Substitutions in an antibody Fv modelled against an SRPBCC family protein

The target was an SRPBCC family protein from Alphaproteobacteria, possibly a single domain of it: MPSVEFNDVIDSDADHAWNVLKKFGEISKWHSDIAESRIDNELPDGMVGCVRKLILGDGGIIVERLLATDDVRRSLTYRFEEAPLPLDNYTLTVAVTPLTRERGSFIRWSATFDLREPDPEGKYEKLMQGLIIGGSDSLQAYLRQSR

The starting Fv, numbered sequentially along each chain, was: VH: EVQLVQSGPELKKPGASVKVSCKASGYTSTNFMQNWVRQAPGQGLEWMGWILNDPTNTTYADDFKGRFVFSLDTSVSTAYLQISSLKAEDTAVYYCERKDNNSNWGQGTLVTVSS VL: DIQVTQSPSSLSASVGDRVTITCITSTDIGDLANWYQQKPGKVPKLLISGLLRLRPGVPSRFSGSGSGTDFTLTISSLQPEDVATYYCLQFYNKISTFGQGTKVEIK

Predicted starting complex, target first:
């Protein structure tokens, strides 16, 4: 089972970053790859089981279900319900933690998934890690502007 | 298979307006991104912007804000590009492209602006 | 808007050669680089969509790679029917930008 992880220090207060991340349907406001996003199953945004539909900049569609959210730990977990990628059971957790002695926050992204076909060169691990890093960089850029 | 048929060529004078249509057939998806792309004679492709079907939303490249307006009429499966206050430099082929995990192109519409 | 620089602007190669076309962006972007082929007198055709996805019906000799600021289209073994101008299209923060194109010819 492939897994990817990205850890970074971001120049933003943990609660500010979390307040952006926890708005599950509003990801297109900060994620540079996403043209439009919304909650698509008539549940309130942030309720476990709510589903977001993402329209990517190339017209691709991703549908994601929120599996867990924790305001105290500033963490959420979601999975792909539908994606234009040859993988199954993609599950991602993101968490933001204040730094004890410094300004800023620690952000951790972790994901696991199954491949539908053999991937001996690790193409999809590299691709998914690149997407996670790009999303984290987009978030940081947005947080700098939205102060 | 989705096919896009655009309206025929247009010859216009500076200051006039034109409305290019892009009609889809064989449509099977409820979600799509409709791009508009310009190609001046002998030049490369230039992205003008997109309009989304669901929810309806538009974005224009900076050079195309103002005089260029995208719209959709879902009742007849047709996208429109309206260009007002035509200038000689608007002379180009205008393409529509529909993206929904696939990419389908119209045949292009030549708009010629000549005094 | 981001700036996209495509290189080379033109190339000439023999049938069977490996051909590489590069797009460099002014801003680190995700993996939503698209590659289009436009044969002379024809409408553009999408070869590779974002996330390195080869489109159905496109020969396997075409592949995309890269992330961040550097993206590459590779033709592993150039064929006569591959004579065309190739464009990259990059999406970032609601806006797309085409590279200026690469004209590919056979020697």
């Amino acid at each position: 089972m492939p897994s990817v992880e990205f850890n970074d220090v971001i120049d933003s207060d943990a609660d500010h970053a979390w307040n952006v991340l926890k708005k599950f349907g509003e990801i297109s406001k900060w994620h540079s790859d996403i043209a439009e996003s919304r909650i698509d199953n008539e549940l309130p945004d942030g309720m476990v089981g709510c589903v977001r539909k993402l329209i990517l900049g190339d017209g691709g569609i991703i549908v994601e279900r929120l599996l867990a959210t924790d305001d105290v730990r500033r963490s959420l977990t979601y999975r792909f319900e539908e994606a234009p990628l040859p993988l199954d059971n993609y599950t991602l957790t993101v968490a933001v933690t204040p730094l004890t002695r410094e300004r800023g926050s620690f952000i951790r992204w972790s994901a696991t998934f199954d491949l539908r076909e053999p991937d001996p060169e690790g193409k999809y691990e590299k691709l998914m890690q690149g997407l996670i890093i790009g999303g984290s960089d987009s978030l940081q850029a947005y947080l700098r502007q939205s102060r | 298979e989705v096919q896009l048929v655009q309206s025929g060529p247009e010859l216009k004078k500076p200051g006039a307006s034109v409305k290019v249509s892009c009609k889809a057939s064989g449509y099977t998806s409820t979600n799509f991104m409709q791009n508009w792309v310009r190609q001046a004679p002998g030049q490369g492709l230039e992205w003008m912007g997109w309009i989304l079907n669901d929810p309806t939303n538009t974005t224009y490249a900076d050079d195309f804000k103002g005089r260029f307006v995208f719209s959709l009429d879902t009742s007849v499966s047709t996208a429109y590009l309206q260009i007002s206050s035509l200038k000689a430099e608007d002379t180009a082929v205008y393409y529509c492209e529909r993206k929904d995990n696939n990419s389908n192109w119209g045949q292009g519409t030549l708009v010629t602006v000549s005094s | 808007d981001i700036q996209v620089t495509q290189s080379p602007s033109s190339l000439s190669a023999s049938v069977g050669d490996r051909v590489t076309i590069t797009c460099i962006t002014s801003t680190d972007i995700g993996d939503l680089a698209n590659w289009y082929q436009q044969k002379p007198g024809k409408v553009p055709k999408l070869l590779i969509s974002g996330l390195l996805r080869l489109r159905p019906g496109v020969p396997s000799r075409f592949s995309g790679s890269g992330s961040g600021t550097d993206f590459t289209l590779t033709i592993s073994s150039l064929q006569p029917e591959d004579v065309a101008t190739y464009y990259c299209l990059q999406f970032y923060n609601k806006i797309s930008t085409f590279g200026q194109g690469t004209k590919v010819e056979i020697k």

Every structure and binding outcome described here was computed, not measured.

The first candidate had arginine in place of light-chain Gly30, which grazed target Asp33, and leucine in place of light-chain Lys94, which hydrogen-bonded to the backbone of target Ser28, Ile34 and Ala35. Predicted affinity was far lower, so the starting design remained the template. Arg30 formed a salt bridge with target Asp33 and Leu94 lay against target residues 33–35, but the pose shifted, perhaps because leucine cannot make the lysine's hydrogen bonds.

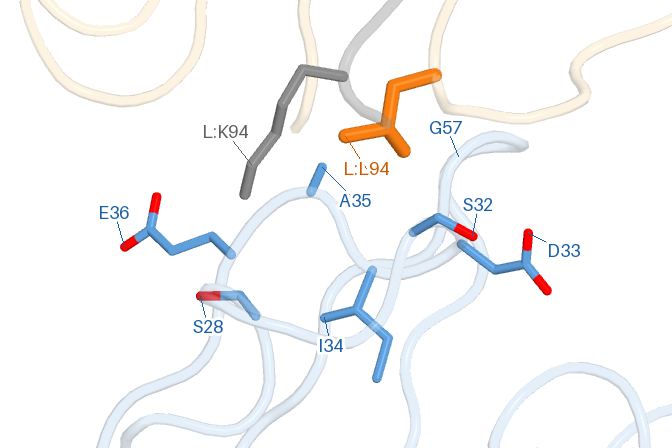
Light-chain Lys94 (old side chain, gray) and Leu94 (new, orange) near target Ser28 and Ser32–Glu36 (blue). Each close-up shows one of several predicted models, with close polar atoms joined by dashes; the discussion ignores those that don't recur across predictions.

Next, asparagine stood in place of heavy-chain Pro55, which rested on target Glu36, and serine in place of light-chain Leu52, which brushed target Lys123. The pair was computed to be unfavorable. Ser52 reached target Pro84, while Asn55 found no stable partner. Losing proline's packing and rigidity may have contributed.

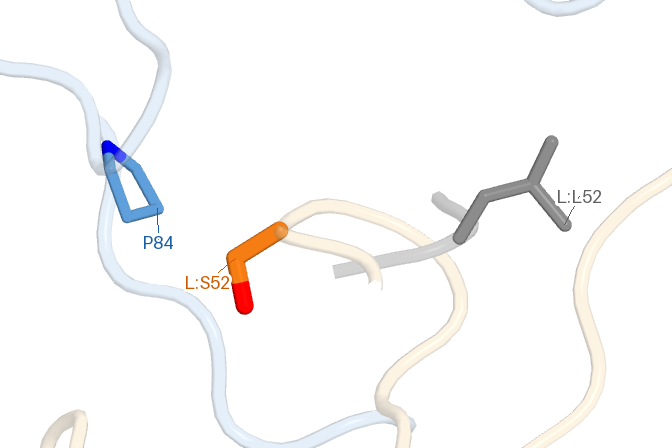
Serine in place of light-chain Leu52 near target Pro84, with the old binder superposed on the new pose.

Alanine in place of heavy-chain Asp100, at the fringe of target Gly59, was combined with glutamine in place of light-chain Asn93, which lay against target Ser32 and shared a backbone hydrogen bond with it. This candidate was predicted to bind far worse. No reliable pose emerged, leaving the cause unclear.

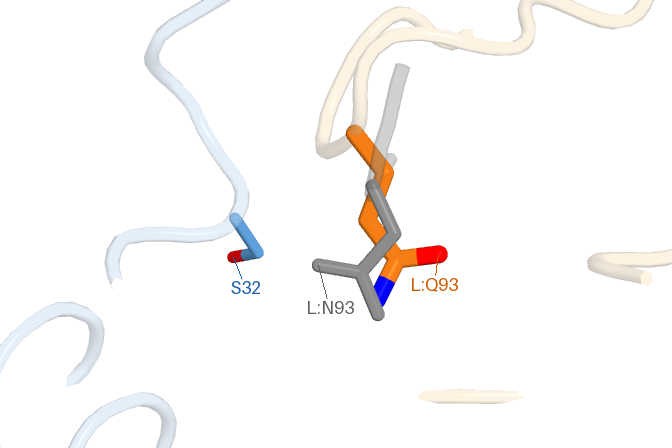
Glutamine in place of light-chain Asn93 near target Ser32, superposed on the template's pose.

Leucine in place of light-chain Lys94, the partner of the target backbone at Ser28, Ile34 and Ala35, was then tested alone. Predicted affinity fell sharply, and the Fv could not be placed with confidence. This template apparently depended on the lysine's hydrogen bonds.

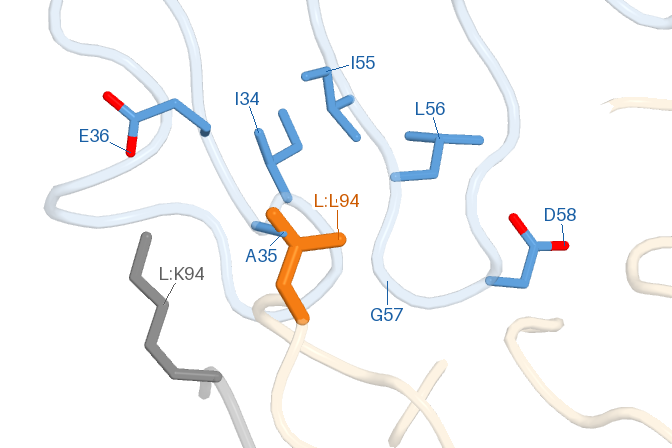
Leucine in place of light-chain Lys94 near target Ile34–Glu36 and Ile55–Asp58, superposed on the template's pose.

Another candidate had phenylalanine in place of light-chain Leu52, which lay just within reach of target Lys123. Predicted affinity was essentially unchanged, and the template was kept. The ring packed against helical Leu127 of the target, suggesting room for a larger hydrophobic group without a net gain.

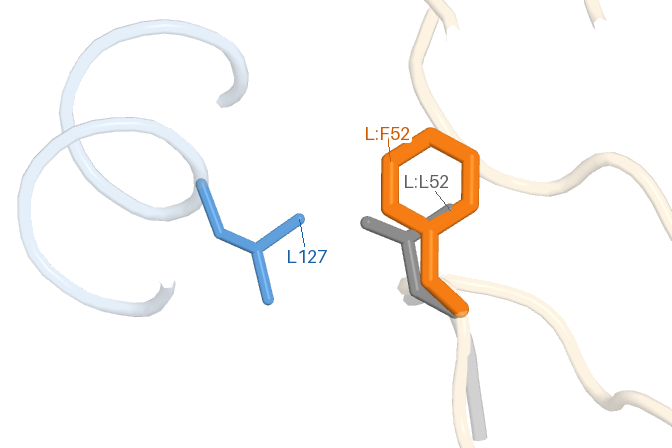
Phenylalanine in place of light-chain Leu52 near target Leu127.

Glutamate was put in place of light-chain Leu51, which nestled against target Leu85 and Leu131. The substitution was computed to be strongly unfavorable. Glu51 made no lasting contact, and packing on target Leu56, Gly57 and Leu127 was also lost. A carboxylate is costly to bury and probably did not suit this nonpolar patch.

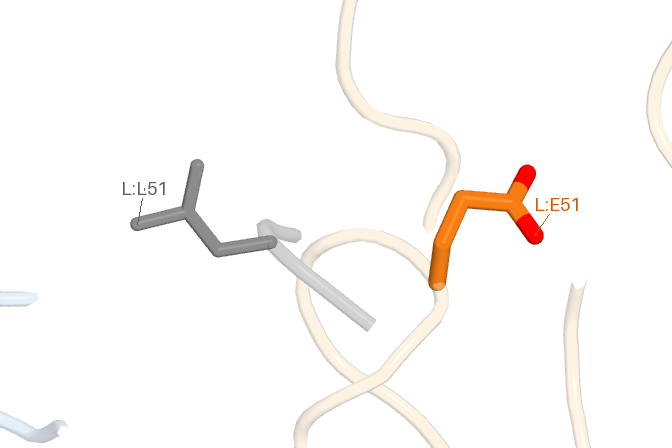
Glutamate in place of light-chain Leu51, with the old binder superposed on the new pose and no target residue close enough to draw.

Valine in place of heavy-chain Asp54, the salt-bridge partner of target Arg38, accompanied leucine in place of the backbone-bonding light-chain Lys94. The candidate was predicted to bind much worse and had no dependable pose. Since Leu94 alone had done likewise, the valine's effect could not be judged.

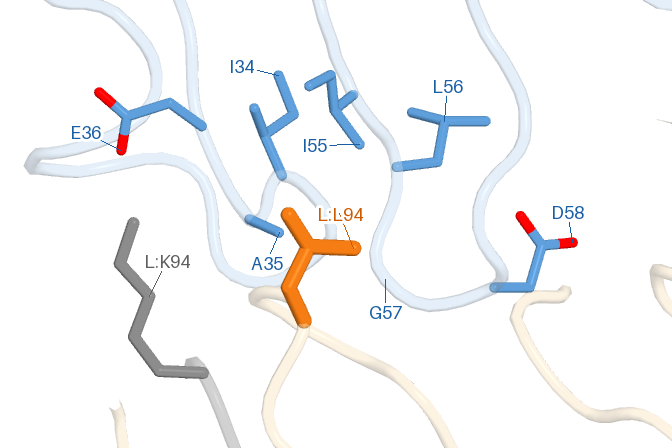
Leucine in place of light-chain Lys94 beside target Ile34–Glu36 and Ile55–Asp58, overlaid on the template's pose.

The next candidate carried proline in place of heavy-chain Asp100 and asparagine in place of light-chain framework Ser49; the old residues skimmed target Gly59 and Asp58, respectively. Predicted affinity was lower. Pro100 met target Ile61 and Asn49 stayed peripheral, but light-chain packing on target Leu56, Leu127 and Leu131 disappeared, which may have outweighed the gain.

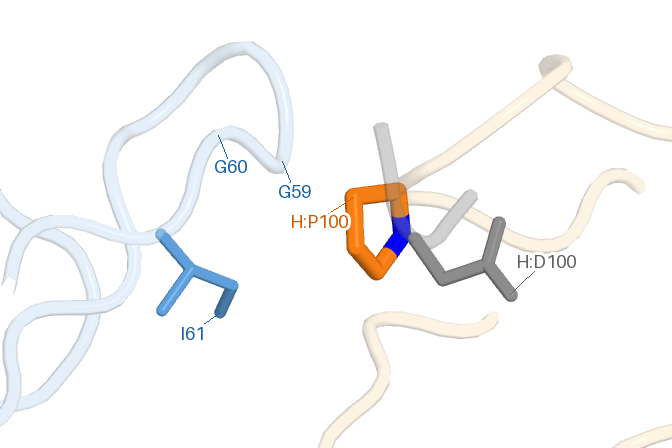
Proline in place of heavy-chain Asp100 near target Gly59, Gly60 and Ile61.

In light-chain CDR2, isoleucine went in place of Leu52, marginally touching target Lys123, and valine in place of Arg53, which formed a salt bridge with target Asp58 and leaned on Pro84. This candidate was predicted to bind better and became the template. Ile52 packed against helical Lys123, Tyr124 and Leu127 of the target, and Val53 against its Pro86, while heavy-chain Lys99 took over the salt bridge. Together, the branched side chains seemed to fit this largely nonpolar surface.

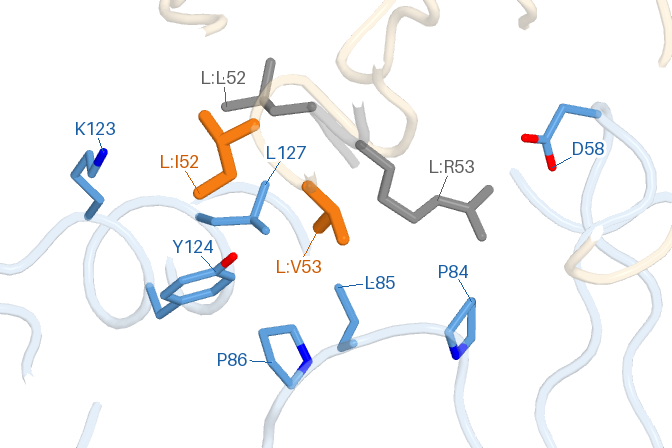
Isoleucine and valine in place of light-chain Leu52 and Arg53 near target Asp58, Pro84–Pro86, Lys123, Tyr124 and Leu127.

Lysine was then tried in place of heavy-chain Asn57, which by now only grazed target Glu36. Predicted affinity was higher, and the substitution joined the template. Lys57 formed a salt bridge with target Glu36 and a hydrogen bond to the backbone of Ala35. Its length and positive charge probably suited this acidic strand position.

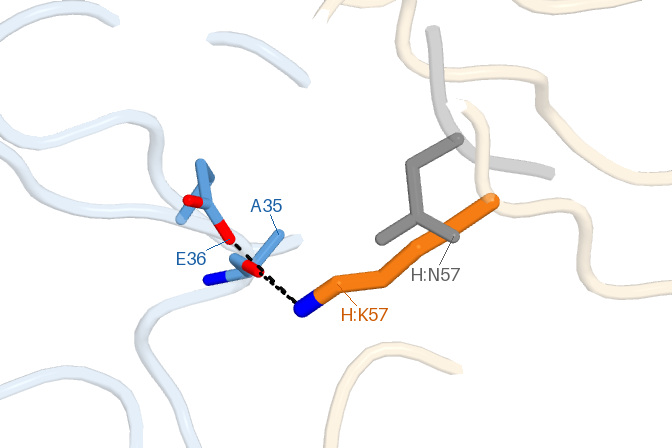
Lysine in place of heavy-chain Asn57 near target Ala35 and Glu36.

Threonine in place of heavy-chain Lys99, which lay along target Asp58–Gly60 and bonded to the Asp58 backbone, was paired with arginine in place of light-chain Tyr92, scarcely in contact with target Asp33. The pair was computed to be neutral and was not retained. Thr99 kept the hydrogen bond but lost target Gly60, while Arg92 formed a salt bridge with target Asp33. Loss and gain may have cancelled.

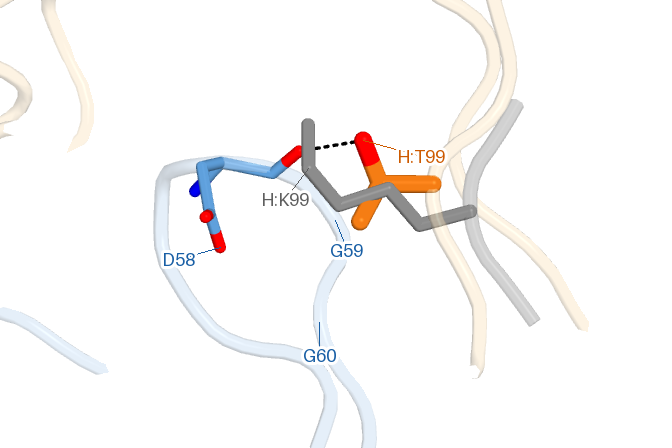
Threonine in place of heavy-chain Lys99 near target Asp58–Gly60.

A further candidate had tyrosine in place of heavy-chain Leu52, which covered target Ala35, Glu36 and Ile55, and serine in place of light-chain Asn34, hydrogen-bonded to target Asp58. It was predicted to bind far worse. Ser34 preserved that bond, but Tyr52 lost target Ala35, and light-chain contacts with target Asp33, Pro84 and Tyr124 vanished. The ring may have been too bulky, although it was not tested alone.

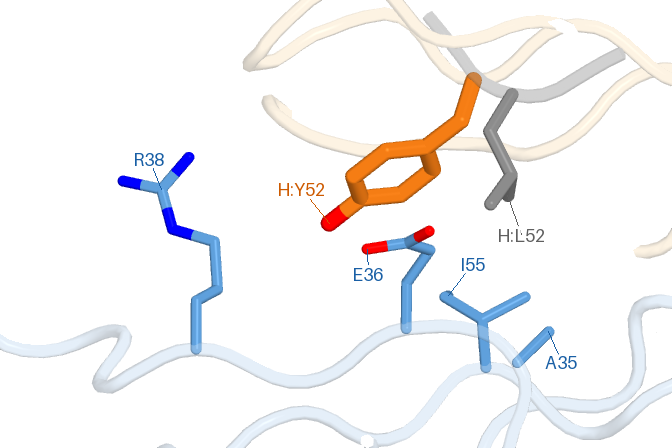
Tyrosine in place of heavy-chain Leu52 near target Ala35, Glu36, Arg38 and Ile55.

On the light chain, lysine went in place of Arg55, which hydrogen-bonded to the backbone of target Pro84, and aspartate in place of Ser96, at the edge of target Gly57. Predicted affinity was much lower. Without a trustworthy pose, no contacts could explain the drop.

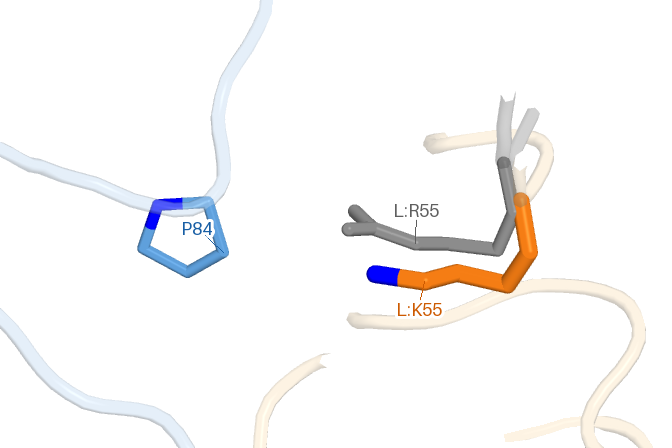
Lysine in place of light-chain Arg55 near target Pro84.

Tyrosine in place of light-chain Arg55, the backbone partner of target Pro84, was next combined with aspartate in place of light-chain Tyr92, which brushed target Asp33. These substitutions were computed to be unfavorable. Tyr55 held no steady contact, and Asp92 brought a negative charge close to target Asp33. The missing bond, charge repulsion or both could have been responsible.

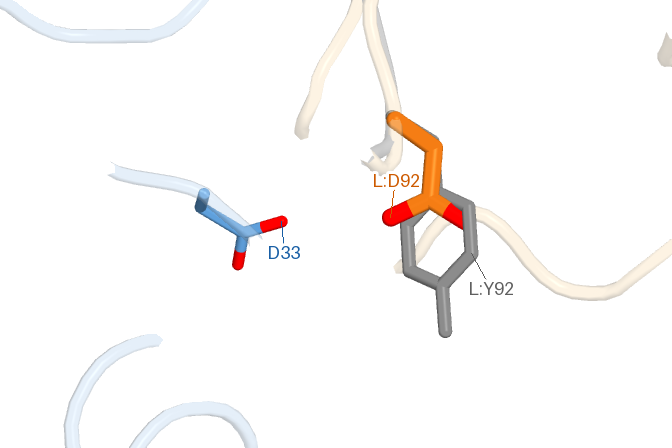
Aspartate in place of light-chain Tyr92 near target Asp33.

On the heavy chain, tyrosine stood in place of Asp54, paired with target Arg38, and methionine in place of Lys99, which lined target Asp58–Gly60. The candidate was predicted to bind far worse. The pose moved, and neither new residue engaged the target consistently. Removing a salt bridge and a backbone hydrogen bond together probably left the heavy chain poorly anchored.

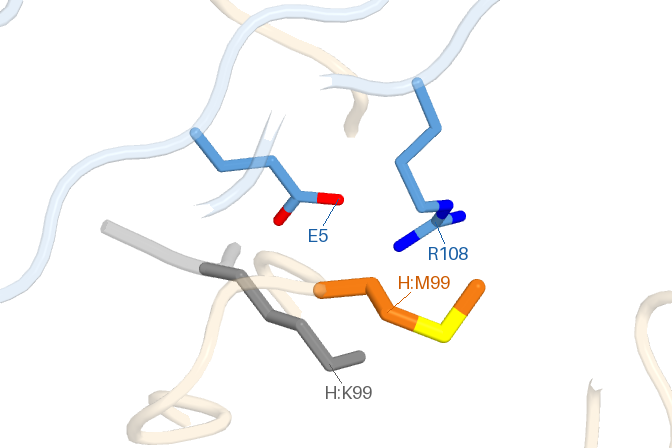
Methionine in place of heavy-chain Lys99 near target Glu5 and Arg108, with the old binder superposed on the new pose.

Phenylalanine in place of light-chain Asp31, which rested on target Leu127, came with leucine in place of light-chain Lys94, which now bonded to the backbone of target Ser32 and touched residues 32–35 and Gly57. Predicted affinity was higher, and this candidate became the template. Phe31 spread over helical Lys126, Leu127 and Gly130 of the target, and Leu94 packed on its residues 33–35. Leucine's earlier cost may have been offset by the ring, or eased because Lys94 made fewer hydrogen bonds in this background.

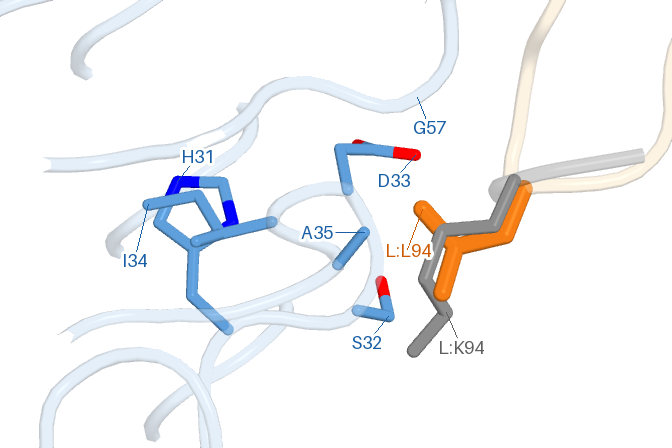
Leucine in place of light-chain Lys94 near target His31–Ala35 and Gly57.

Isoleucine was put in place of heavy-chain Trp50, which lay on target Ala35, and threonine in place of light-chain Asn34, hydrogen-bonded to target Asp58. The combination was computed to be highly unfavorable. Both positions lost contact and the pose shifted, detaching heavy-chain CDR1 from target Arg38 and Lys53. The new side chains may have lacked the necessary reach or shape.

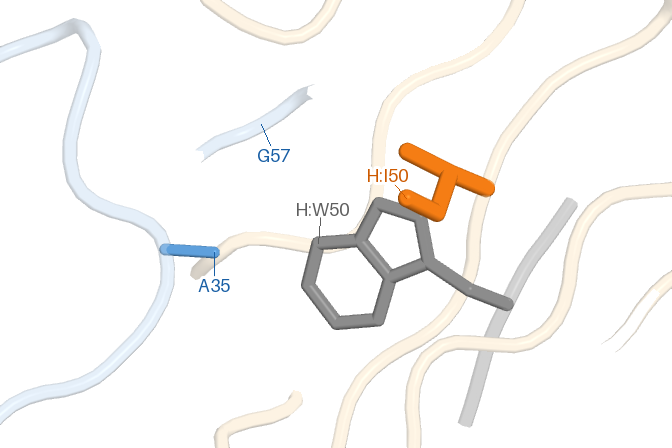
Isoleucine in place of heavy-chain Trp50 near target Ala35 and Gly57.

The best design carried heavy-chain Lys57 and light-chain Phe31, Ile52, Val53 and Leu94. It had a confidently modelled interface and was predicted to bind far better than the starting Fv. Its sequence was: VH: EVQLVQSGPELKKPGASVKVSCKASGYTSTNFMQNWVRQAPGQGLEWMGWILNDPTKTTYADDFKGRFVFSLDTSVSTAYLQISSLKAEDTAVYYCERKDNNSNWGQGTLVTVSS VL: DIQVTQSPSSLSASVGDRVTITCITSTDIGFLANWYQQKPGKVPKLLISGLIVLRPGVPSRFSGSGSGTDFTLTISSLQPEDVATYYCLQFYNLISTFGQGTKVEIK

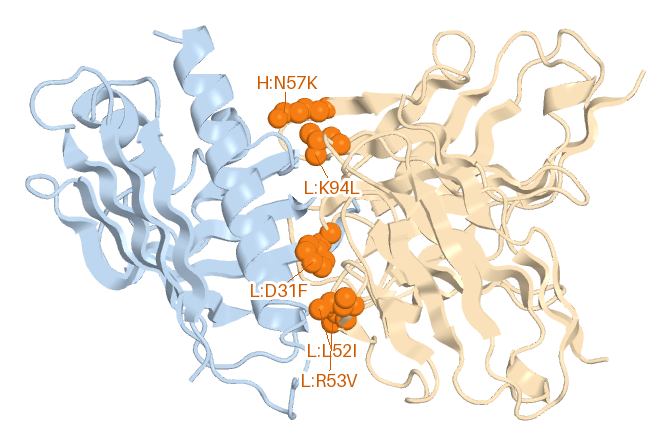
The final complex, with the target pale blue, the binder pale orange and side chains differing from the start as orange spheres.

Overall, the predictions favored hydrophobic light-chain side chains against the target's Lys123–Leu131 helix and Pro84–Pro86 loop: an aromatic ring at 31 and branched aliphatic residues at 52 and 53, although these gains arose in paired substitutions. On the target's strands they favored complementary charges, with heavy-chain Lys57 facing Glu36 and Asp54 facing Arg38, while heavy-chain Trp50 and Leu52 covered Ala35. The best design also kept hydrogen-bond donors for the target's loops, namely heavy-chain Lys99 and light-chain Asn34 at Asp58, and light-chain Arg55 at Pro84.

The predictions argued against glutamate at light-chain 51 and, less directly, against an acid near target Asp33 or the removal of polar anchors. Light-chain 94 depended on context: leucine was strongly disfavored in the starting design but accepted alongside Phe31 once the surrounding interface had changed.